A nanobody against the CRISPR protein Cmr5

A methionine near the N terminus of Cmr5 reaches into the starting nanobody, where side chains from all three CDRs surround it. The target is the CRISPR type III-B/RAMP module-associated protein Cmr5 from the TACK group of archaea. Every structure and change in binding here is computed, with nothing measured at the bench.

Target sequence: MPQMIEEKDILDLAARIAVQARIDGVERSQMENLLASVETSSDPKMSPYFVTLYAYSRVGRKEMGEKTAALIHEAMNKLYEAGCEREEVRKLLGLAKWVYESFEEKELKEEKEGKEELTKVLREIINDVLKRRKTDTRNLTFRDTLEIIRAFREKASKLKSKG

Starting nanobody: QVQLVESGGGLVQAGGSLRLSCAASGRTSSLKVMGWFRQAPGKERESVAAIVLSRGATHYADSVKGRFTISRDNSKNTVYLQMNSLKPEDTAVYYCAAKEKVLNVGPEDFDYWGQGTQVTVSS

The two are predicted to dock like this:
Amino acid sequence: MPQMIEEKDILDLAARIAVQARIDGVERSQMENLLASVETSSDPKMSPYFVTLYAYSRVGRKEMGEKTAALIHEAMNKLYEAGCEREEVRKLLGLAKWVYESFEEKELKEEKEGKEELTKVLREIINDVLKRRKTDTRNLTFRDTLEIIRAFREKASKLKSKG
Amino acid sequence: QVQLVESGGGLVQAGGSLRLSCAASGRTSSLKVMGWFRQAPGKERESVAAIVLSRGATHYADSVKGRFTISRDNSKNTVYLQMNSLKPEDTAVYYCAAKEKVLNVGPEDFDYWGQGTQVTVSS
């Protein structure tokens, strides 16, 4: 029997997508386009399918990682089976965008060297948390993700002060 | 603008079964979830079971999993709670509830409530 979904489940799914998107190097513009794809169908019940199709359409173009697309597909299936429609899909992807943006530092990302260092630092933090939890992004919780965000903000702050 | 009417409560011996019904009337087309809550004297109202009307996704409280089953008949705007292997601690007023949003199962998320039906389980 499919399970009903609570808001904490939405947060977990959003966090997994956002973290994997950063690992896969998905650009911010693709996160924006993914969110926009929620509105493609006139039928709210079809939003999960259109989002899934959009995600996979970007894999062959190297704009969406296979693991990110797979997590999106899994999340959309869970929403669909729970009776969720456009409203819940929009909430999930909006939250994923917020989590994704939590791994940015404007003062550093506008320079190529700063952006590359932030990406390296983030991947190191993610790998450390996943190893300590003996888990992967498919099972990451929103609470684990808050730990990653906090560590990232601390490291990003130290990088700014070195200038 | 939505009325919920429970039926099927009563007195039953421990180990027995009861089936509750809740019929919805009024502006029912906006409803997405229906469910059951219960409240024993001196305790807070707690979720028992819920079902998403469109696809049948369910939620059960841990204390009733495997013993209680929620089901729906959309043609009658009715949900049922089959309660098996009843225990004295299941004694409570059972409330039908409904809401227009699919997420969450807490009482604060439900928009419409019935008047309740008493279930008493004797030892």
């Amino acid at each position: 029997m499919p399970q009903m979904i609570e808001e904490k489940d939405i947060l977990d799914l959003a966090a997994r997508i956002a973290v994997q998107a950063r690992i896969d190097g998905v650009e911010r513009s693709q996160m924006e386009n993914l969110l926009a794809s929620v509105e493609t169908s006139s039928d709210p019940k079809m939003s999960p399918y259109f989002v899934t199709l959009y995600a996979y359409s970007r894999v062959g173009r190297k704009e969406m990682g296979e693991k990110t697309a797979a997590l999106i597909h899994e999340a959309m299936n869970k929403l669909y089976e729970a009776g969720c429609e456009r409203e819940e899909v929009r909430k999930l992807l909006g939250l994923a965008k917020w989590v994704y943006e939590s791994f940015e530092e404007k003062e550093l990302k506008e320079e190529k060297e700063g952006k590359e260092e932030l990406t390296k630092v983030l991947r190191e933090i993610i790998n450390d948390v996943l190893k300590r939890r003996k888990t992967d992004t498919r099972n990451l919780t929103f609470r684990d993700t808050l730990e990653i965000i906090r560590a990232f903000r601390e490291k990003a702050s130290k990088l700014k002060s070195k200038g | 603008q939505v009325q919920l009417v429970e039926s099927g409560g009563g007195l039953v011996q421990a180990g027995g079964s009861l089936r509750l019904s809740c019929a919805a009337s009024g502006r029912t087309s906006s409803l997405k979830v229906m469910g059951w809550f219960r409240q024993a004297p001196g305790k807070e109202r707690e979720s028992v079971a819920a079902i998403v009307l469109s696809r049948g996704a369910t939620h059960y409280a841990d204390s009733v999993k495997g013993r209680f089953t929620i089901s729906r008949d959309n043609s009658k705007n009715t949900v049922y709670l089959q309660m098996n292997s009843l225990k004295p601690e299941d004694t409570a007023v059972y409330y039908c509830a409904a809401k227009e949003k699919v997420l969450n199962v807490g009482p604060e998320d439900f928009d419409y409530w019935g008047q309740g039906t008493q279930v008493t389980v004797s030892s």

Numbering runs sequentially along each chain, not by an antibody scheme. The methionine is target M4, enclosed by binder V33, A50, V52, A57, H59 and V105. Beside it lies the acidic target stretch from Y80 to E88, met by binder K32, R55, K101 and V102. Each candidate mutates the baseline, the best design so far.

Together, S54->G, R55->N and N104->D are predicted to compromise affinity. In CDR2, R55 hydrogen-bonds to target Y80 and forms a salt bridge with E81, whereas the shorter, neutral asparagine reaches only the E81 backbone and G83. G54 gives up a faint contact with G83. In CDR3, D104 puts negative charge beside target E6 and E7, so electrostatics may suffer at both ends of the site.

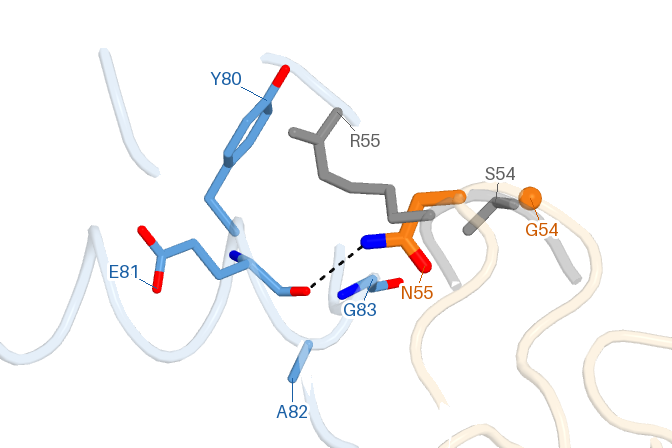
R55->N and S54->G near target Y80, E81 and G83, with old side chains gray, new ones orange and target residues blue. Only one of the repeated predictions is pictured each time, with dashes for its possible hydrogen bonds; the text goes by what most predictions agree on, which may be fewer bonds.

The binder bearing A57->I and T58->S in CDR2 is modelled to engage less tightly than the baseline. A57 fits against target P2, Q3, M4 and A82, while the T58 backbone pairs with P2 and M4. In the variant the pose shifts, that pairing disappears, and binder V33, A50 and V52 let go of M4. Isoleucine may be too large for the space alanine occupies.

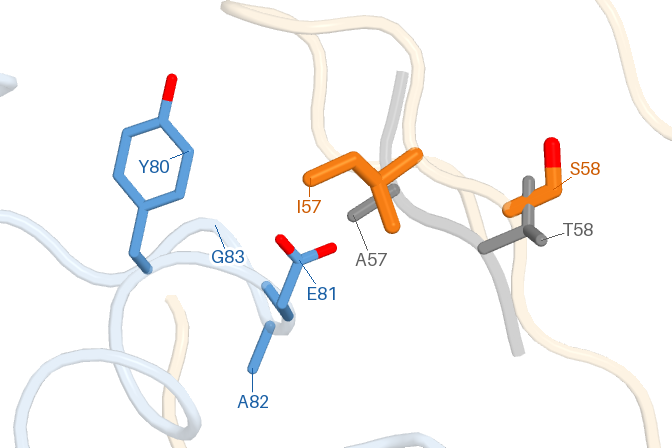
A57->I and T58->S near target Y80 to G83, with the old binder laid onto the new pose.

Between the baseline and the H59->F, V105->L variant, the better predicted binder is the baseline, by far. Both positions touch target M4 before and after, and only binder A50 loses its contact there. The contacts do not explain so large a drop.

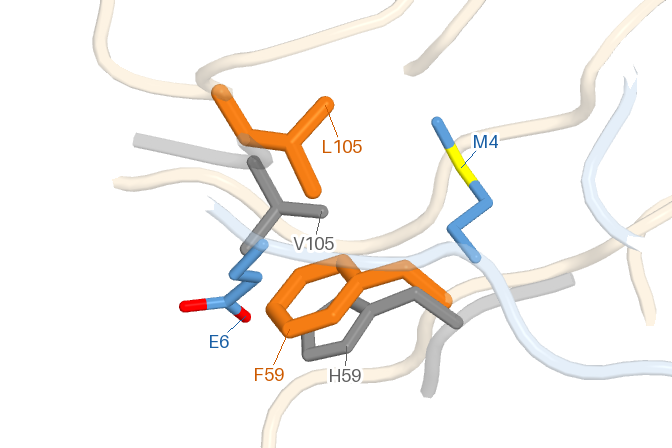
V105->L and H59->F beside target M4 and E6.

K32->R with S54->N likely makes a tighter binder. In CDR1, arginine trades the lysine's salt bridge with target E85 for one with E88 and hydrogen-bonds to the G83 backbone. N54 bonds to that backbone and to E85, where serine only grazed G83. Both offer more hydrogen-bond donors to an acceptor-rich surface, and the pair becomes the new baseline.

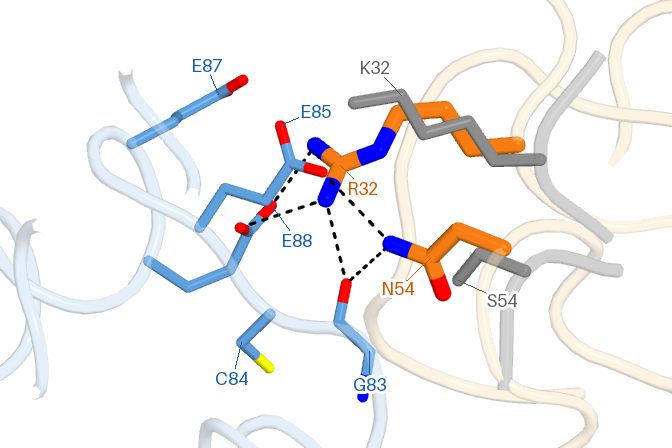
K32->R and S54->N facing target G83, E85 and E88.

R55->L and V102->G sharply compromise predicted affinity, and the binder cannot be placed with confidence. Leucine cannot make the hydrogen bonds that R55 gives target Y80, and glycine removes the CDR3 side chain resting against E88. Either loss could matter.

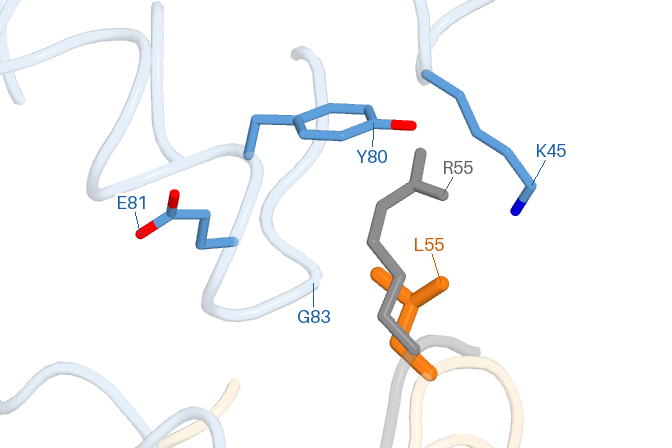
R55->L near target K45, Y80, E81 and G83.

With R55->L and K101->Y, the binder is expected to engage far less tightly, again with no reliable pose. Besides the bonds to target Y80, this removes the charge that pairs K101 with E87. The shared leucine is a suspect, though it never appears alone.

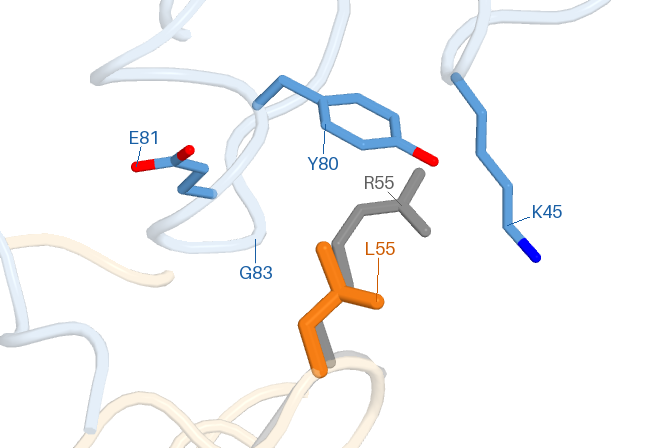
R55->L with target Y80, E81, G83 and K45 around it.

Set the baseline against the V52->A, V102->I, N104->G variant, and the prediction prefers the variant. I102 spans target G83 and E88, where valine reached only E88. A52 barely meets M4, G104 loses the backbone bonds to I5 and E7, and binder V105 leaves M4. With so much lost, the contacts explain the gain poorly, but all three mutations carry forward.

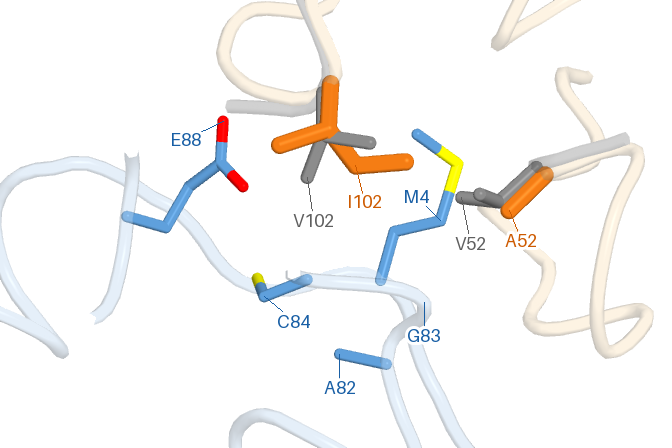
V102->I and V52->A near target M4, G83 and E88.

V33->I, N54->Q and I102->V likely make a much looser binder, whose position is uncertain. The first enlarges a side chain touching target M4, the second lengthens the amide bonded to the G83 backbone, and the third trims the contact with G83 and E88. Their effects cannot be separated.

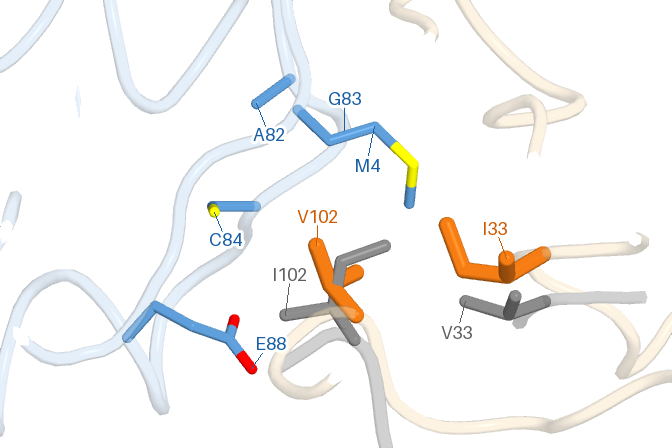
I102->V and V33->I near target M4, G83 and E88.

R32->F with R55->H severely compromises computed affinity and leaves no trustworthy pose. The baseline arginines bond to the target backbone at G83 and Y80, and R32 also pairs with E88. Shorter, largely uncharged rings probably suit this acidic surface poorly.

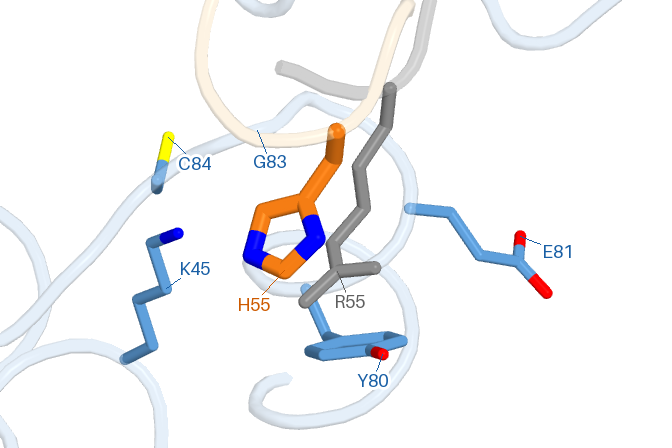
R55->H beside target Y80, E81 and G83.

The binder carrying V33->I and N54->S is predicted to hold the target far less tightly. I33 still touches target M4, and binder A50 regains contact with it, but serine loses the hydrogen bond to G83. That lost bond or crowding around the methionine could be responsible.

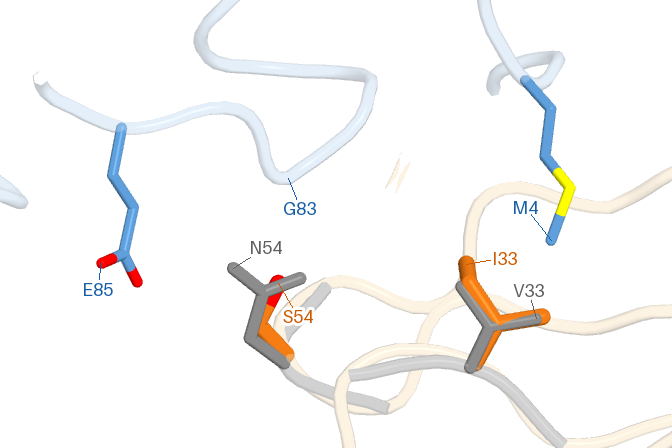
N54->S and V33->I near target M4, G83 and E85.

Of the baseline and the R32->N, A57->F variant, the baseline is much the better modelled binder, and the variant finds no dependable pose. Asparagine lacks the charge for target E88. Phenylalanine needs far more room than A57 seems to have among P2, Q3, M4 and A82.

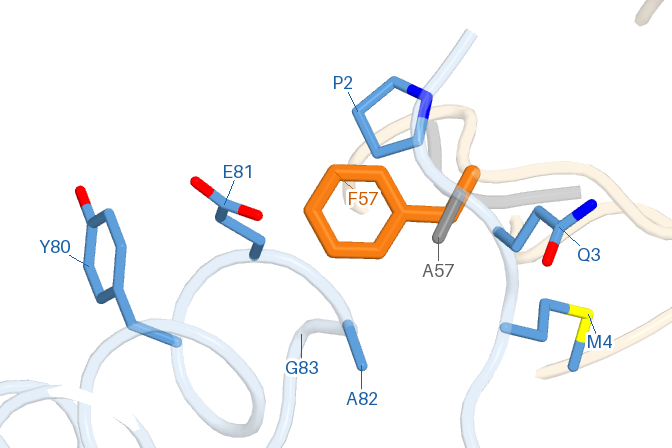
A57->F between target P2 to M4 and Y80 to G83.

N54->S with I102->Y likely tightens binding. Isoleucine touched target G83 and E88; tyrosine also reaches M4, I5, A82 and C84 and hydrogen-bonds to the backbones of I5 and A82, linking the two halves of the site. S54 again loses its bond to G83, and binder H59 leaves M4, while R32 gains E85 and L103 gains K91. Tyrosine is the plausible source of the gain, though not isolated. Both mutations enter the baseline.

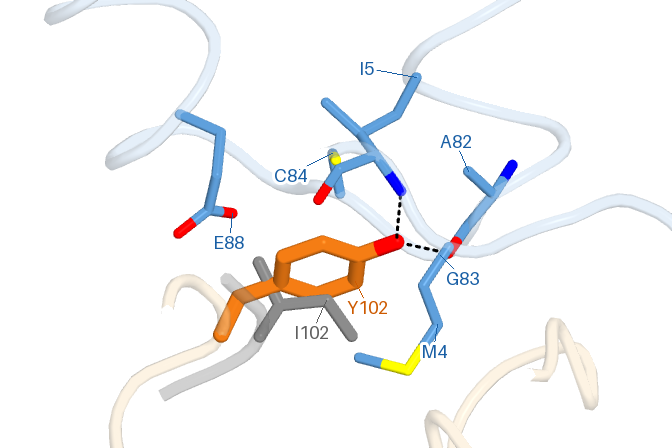
I102->Y among target M4, I5, A82, G83, C84 and E88.

Restoring the original residues with R32->K and Y102->V greatly compromises predicted affinity. Lysine keeps the salt bridge to target E85 but loses E88 and the G83 backbone. Valine touches only G83 and C84, so the link across the site is gone.

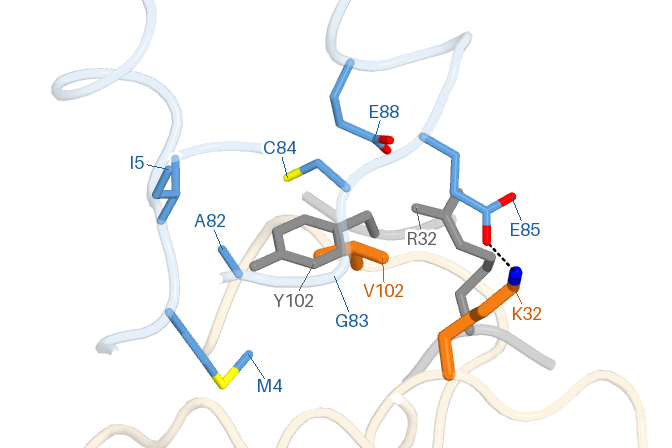
Y102->V and R32->K near target M4, I5, G83, E85 and E88.

Bearing A57->F and Y102->G, the binder is expected to engage far more weakly, and its placement is unreliable. This adds bulk in the close quarters by target P2, M4 and A82 while removing the entire tyrosine side chain and the bonds it could offer.

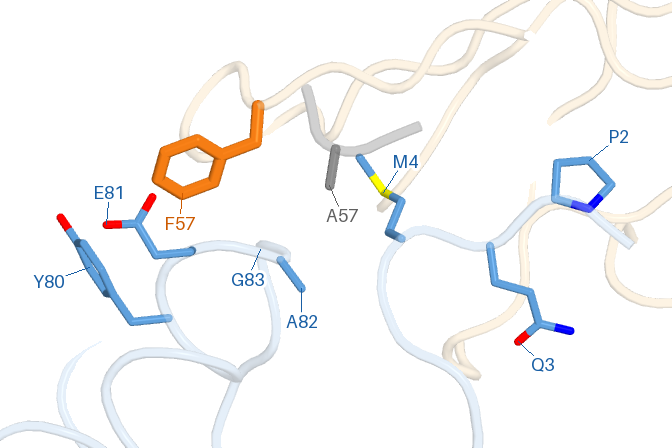
A57->F near target P2, M4 and A82.

Between the baseline and the R32->Y, A57->H variant, computation strongly favors the baseline, with no convincing complex for the variant. Tyrosine cannot replace the salt bridges to target E85 and E88, and histidine is another large residue in alanine's narrow space.

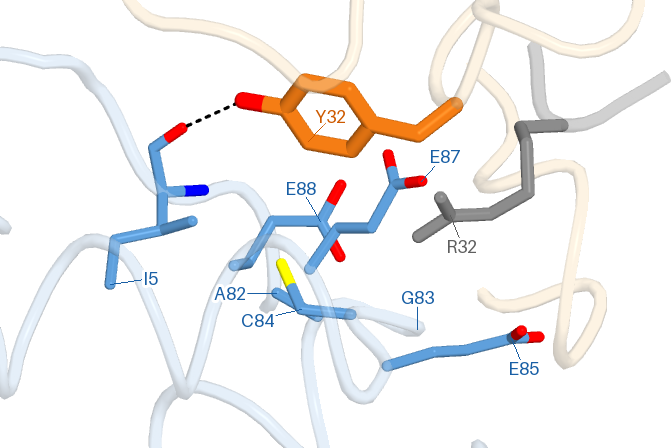
R32->Y facing target G83, E85 and E88.

A52->R with R55->H likely makes a far looser binder. R52 exchanges alanine's contact with target M4 for a bond to the G83 backbone and a salt bridge to E85. H55 touches E81, A82 and G83 but loses Y80 and the E81 salt bridge. The new arginine apparently cannot offset what is lost.

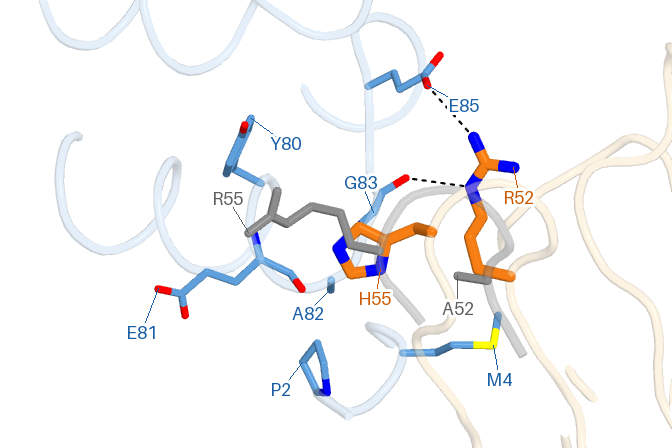
R55->H and A52->R near target M4, Y80, E81, G83 and E85.

R32->K and T58->N compromise modelled affinity. N58 preserves the backbone pairing with target P2 and M4, while lysine again loses E88 and the G83 backbone, although binder S54 picks up a bond there. The visible losses point to position 32, without clearing the asparagine.

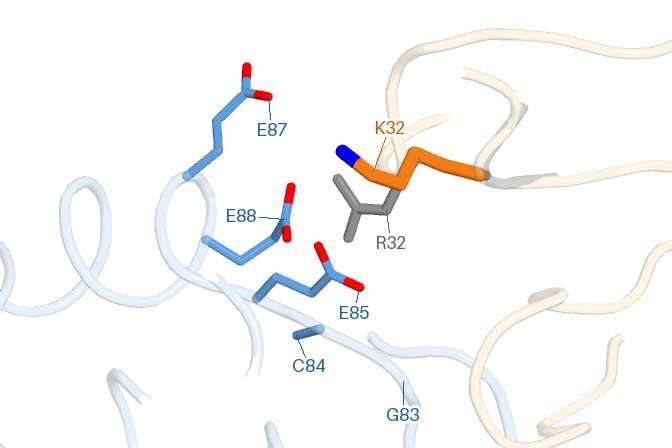
R32->K beside target G83, E85 and E88.

The binder with R55->W and Y102->W is predicted to engage far less tightly and cannot be confidently positioned. W55 lacks the charge for target E81. W102 stays aromatic, but is wider and has no hydroxyl, which may spoil the fit between I5 and A82.

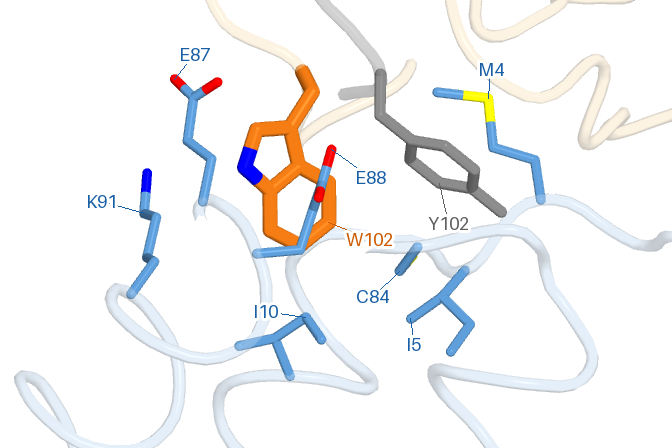
Y102->W near target M4, I5, C84 and E88.

The best design is therefore the baseline established by N54->S and I102->Y. It differs from the start by K32->R, V52->A, V102->Y and N104->G, and is predicted to bind far better, with a confidently modelled interface.

Final nanobody: QVQLVESGGGLVQAGGSLRLSCAASGRTSSLRVMGWFRQAPGKERESVAAIALSRGATHYADSVKGRFTISRDNSKNTVYLQMNSLKPEDTAVYYCAAKEKYLGVGPEDFDYWGQGTQVTVSS

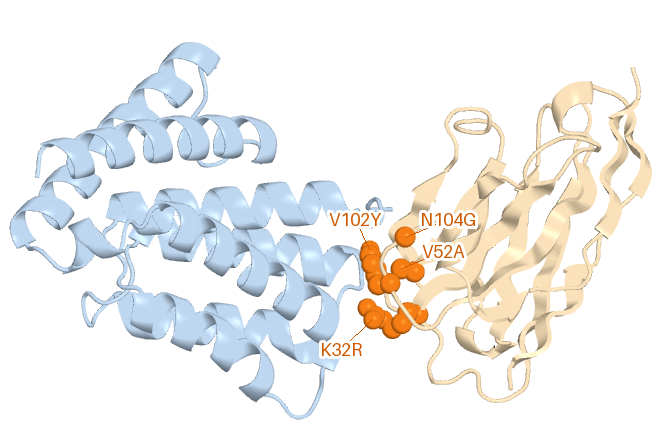
The final complex, with the target pale blue, the binder pale orange and side chains that differ from the start as orange spheres.

The predictions favor a binder that holds the target's N terminus and its acidic stretch together. Tyrosine at binder position 102 joins them, combining a ring for packing with hydrogen bonds to the target backbone, while L103 supplies hydrophobic contact with target I5 and I10. The acidic side favors long, positive side chains: R32 for E85, E88 and the G83 backbone, R55 for Y80 and E81, and K101 for E87. Around target M4, the preference is for small nonpolar residues, binder V33, A52 and A57, with the T58 backbone paired to P2 and M4.

The predictions discourage extra bulk around the methionine, especially at binder position 57, replacing either arginine, swapping out the tyrosine, and possibly placing an acid near target E6 and E7. Since every candidate combines mutations, these preferences are inferences from recurring patterns and contacts.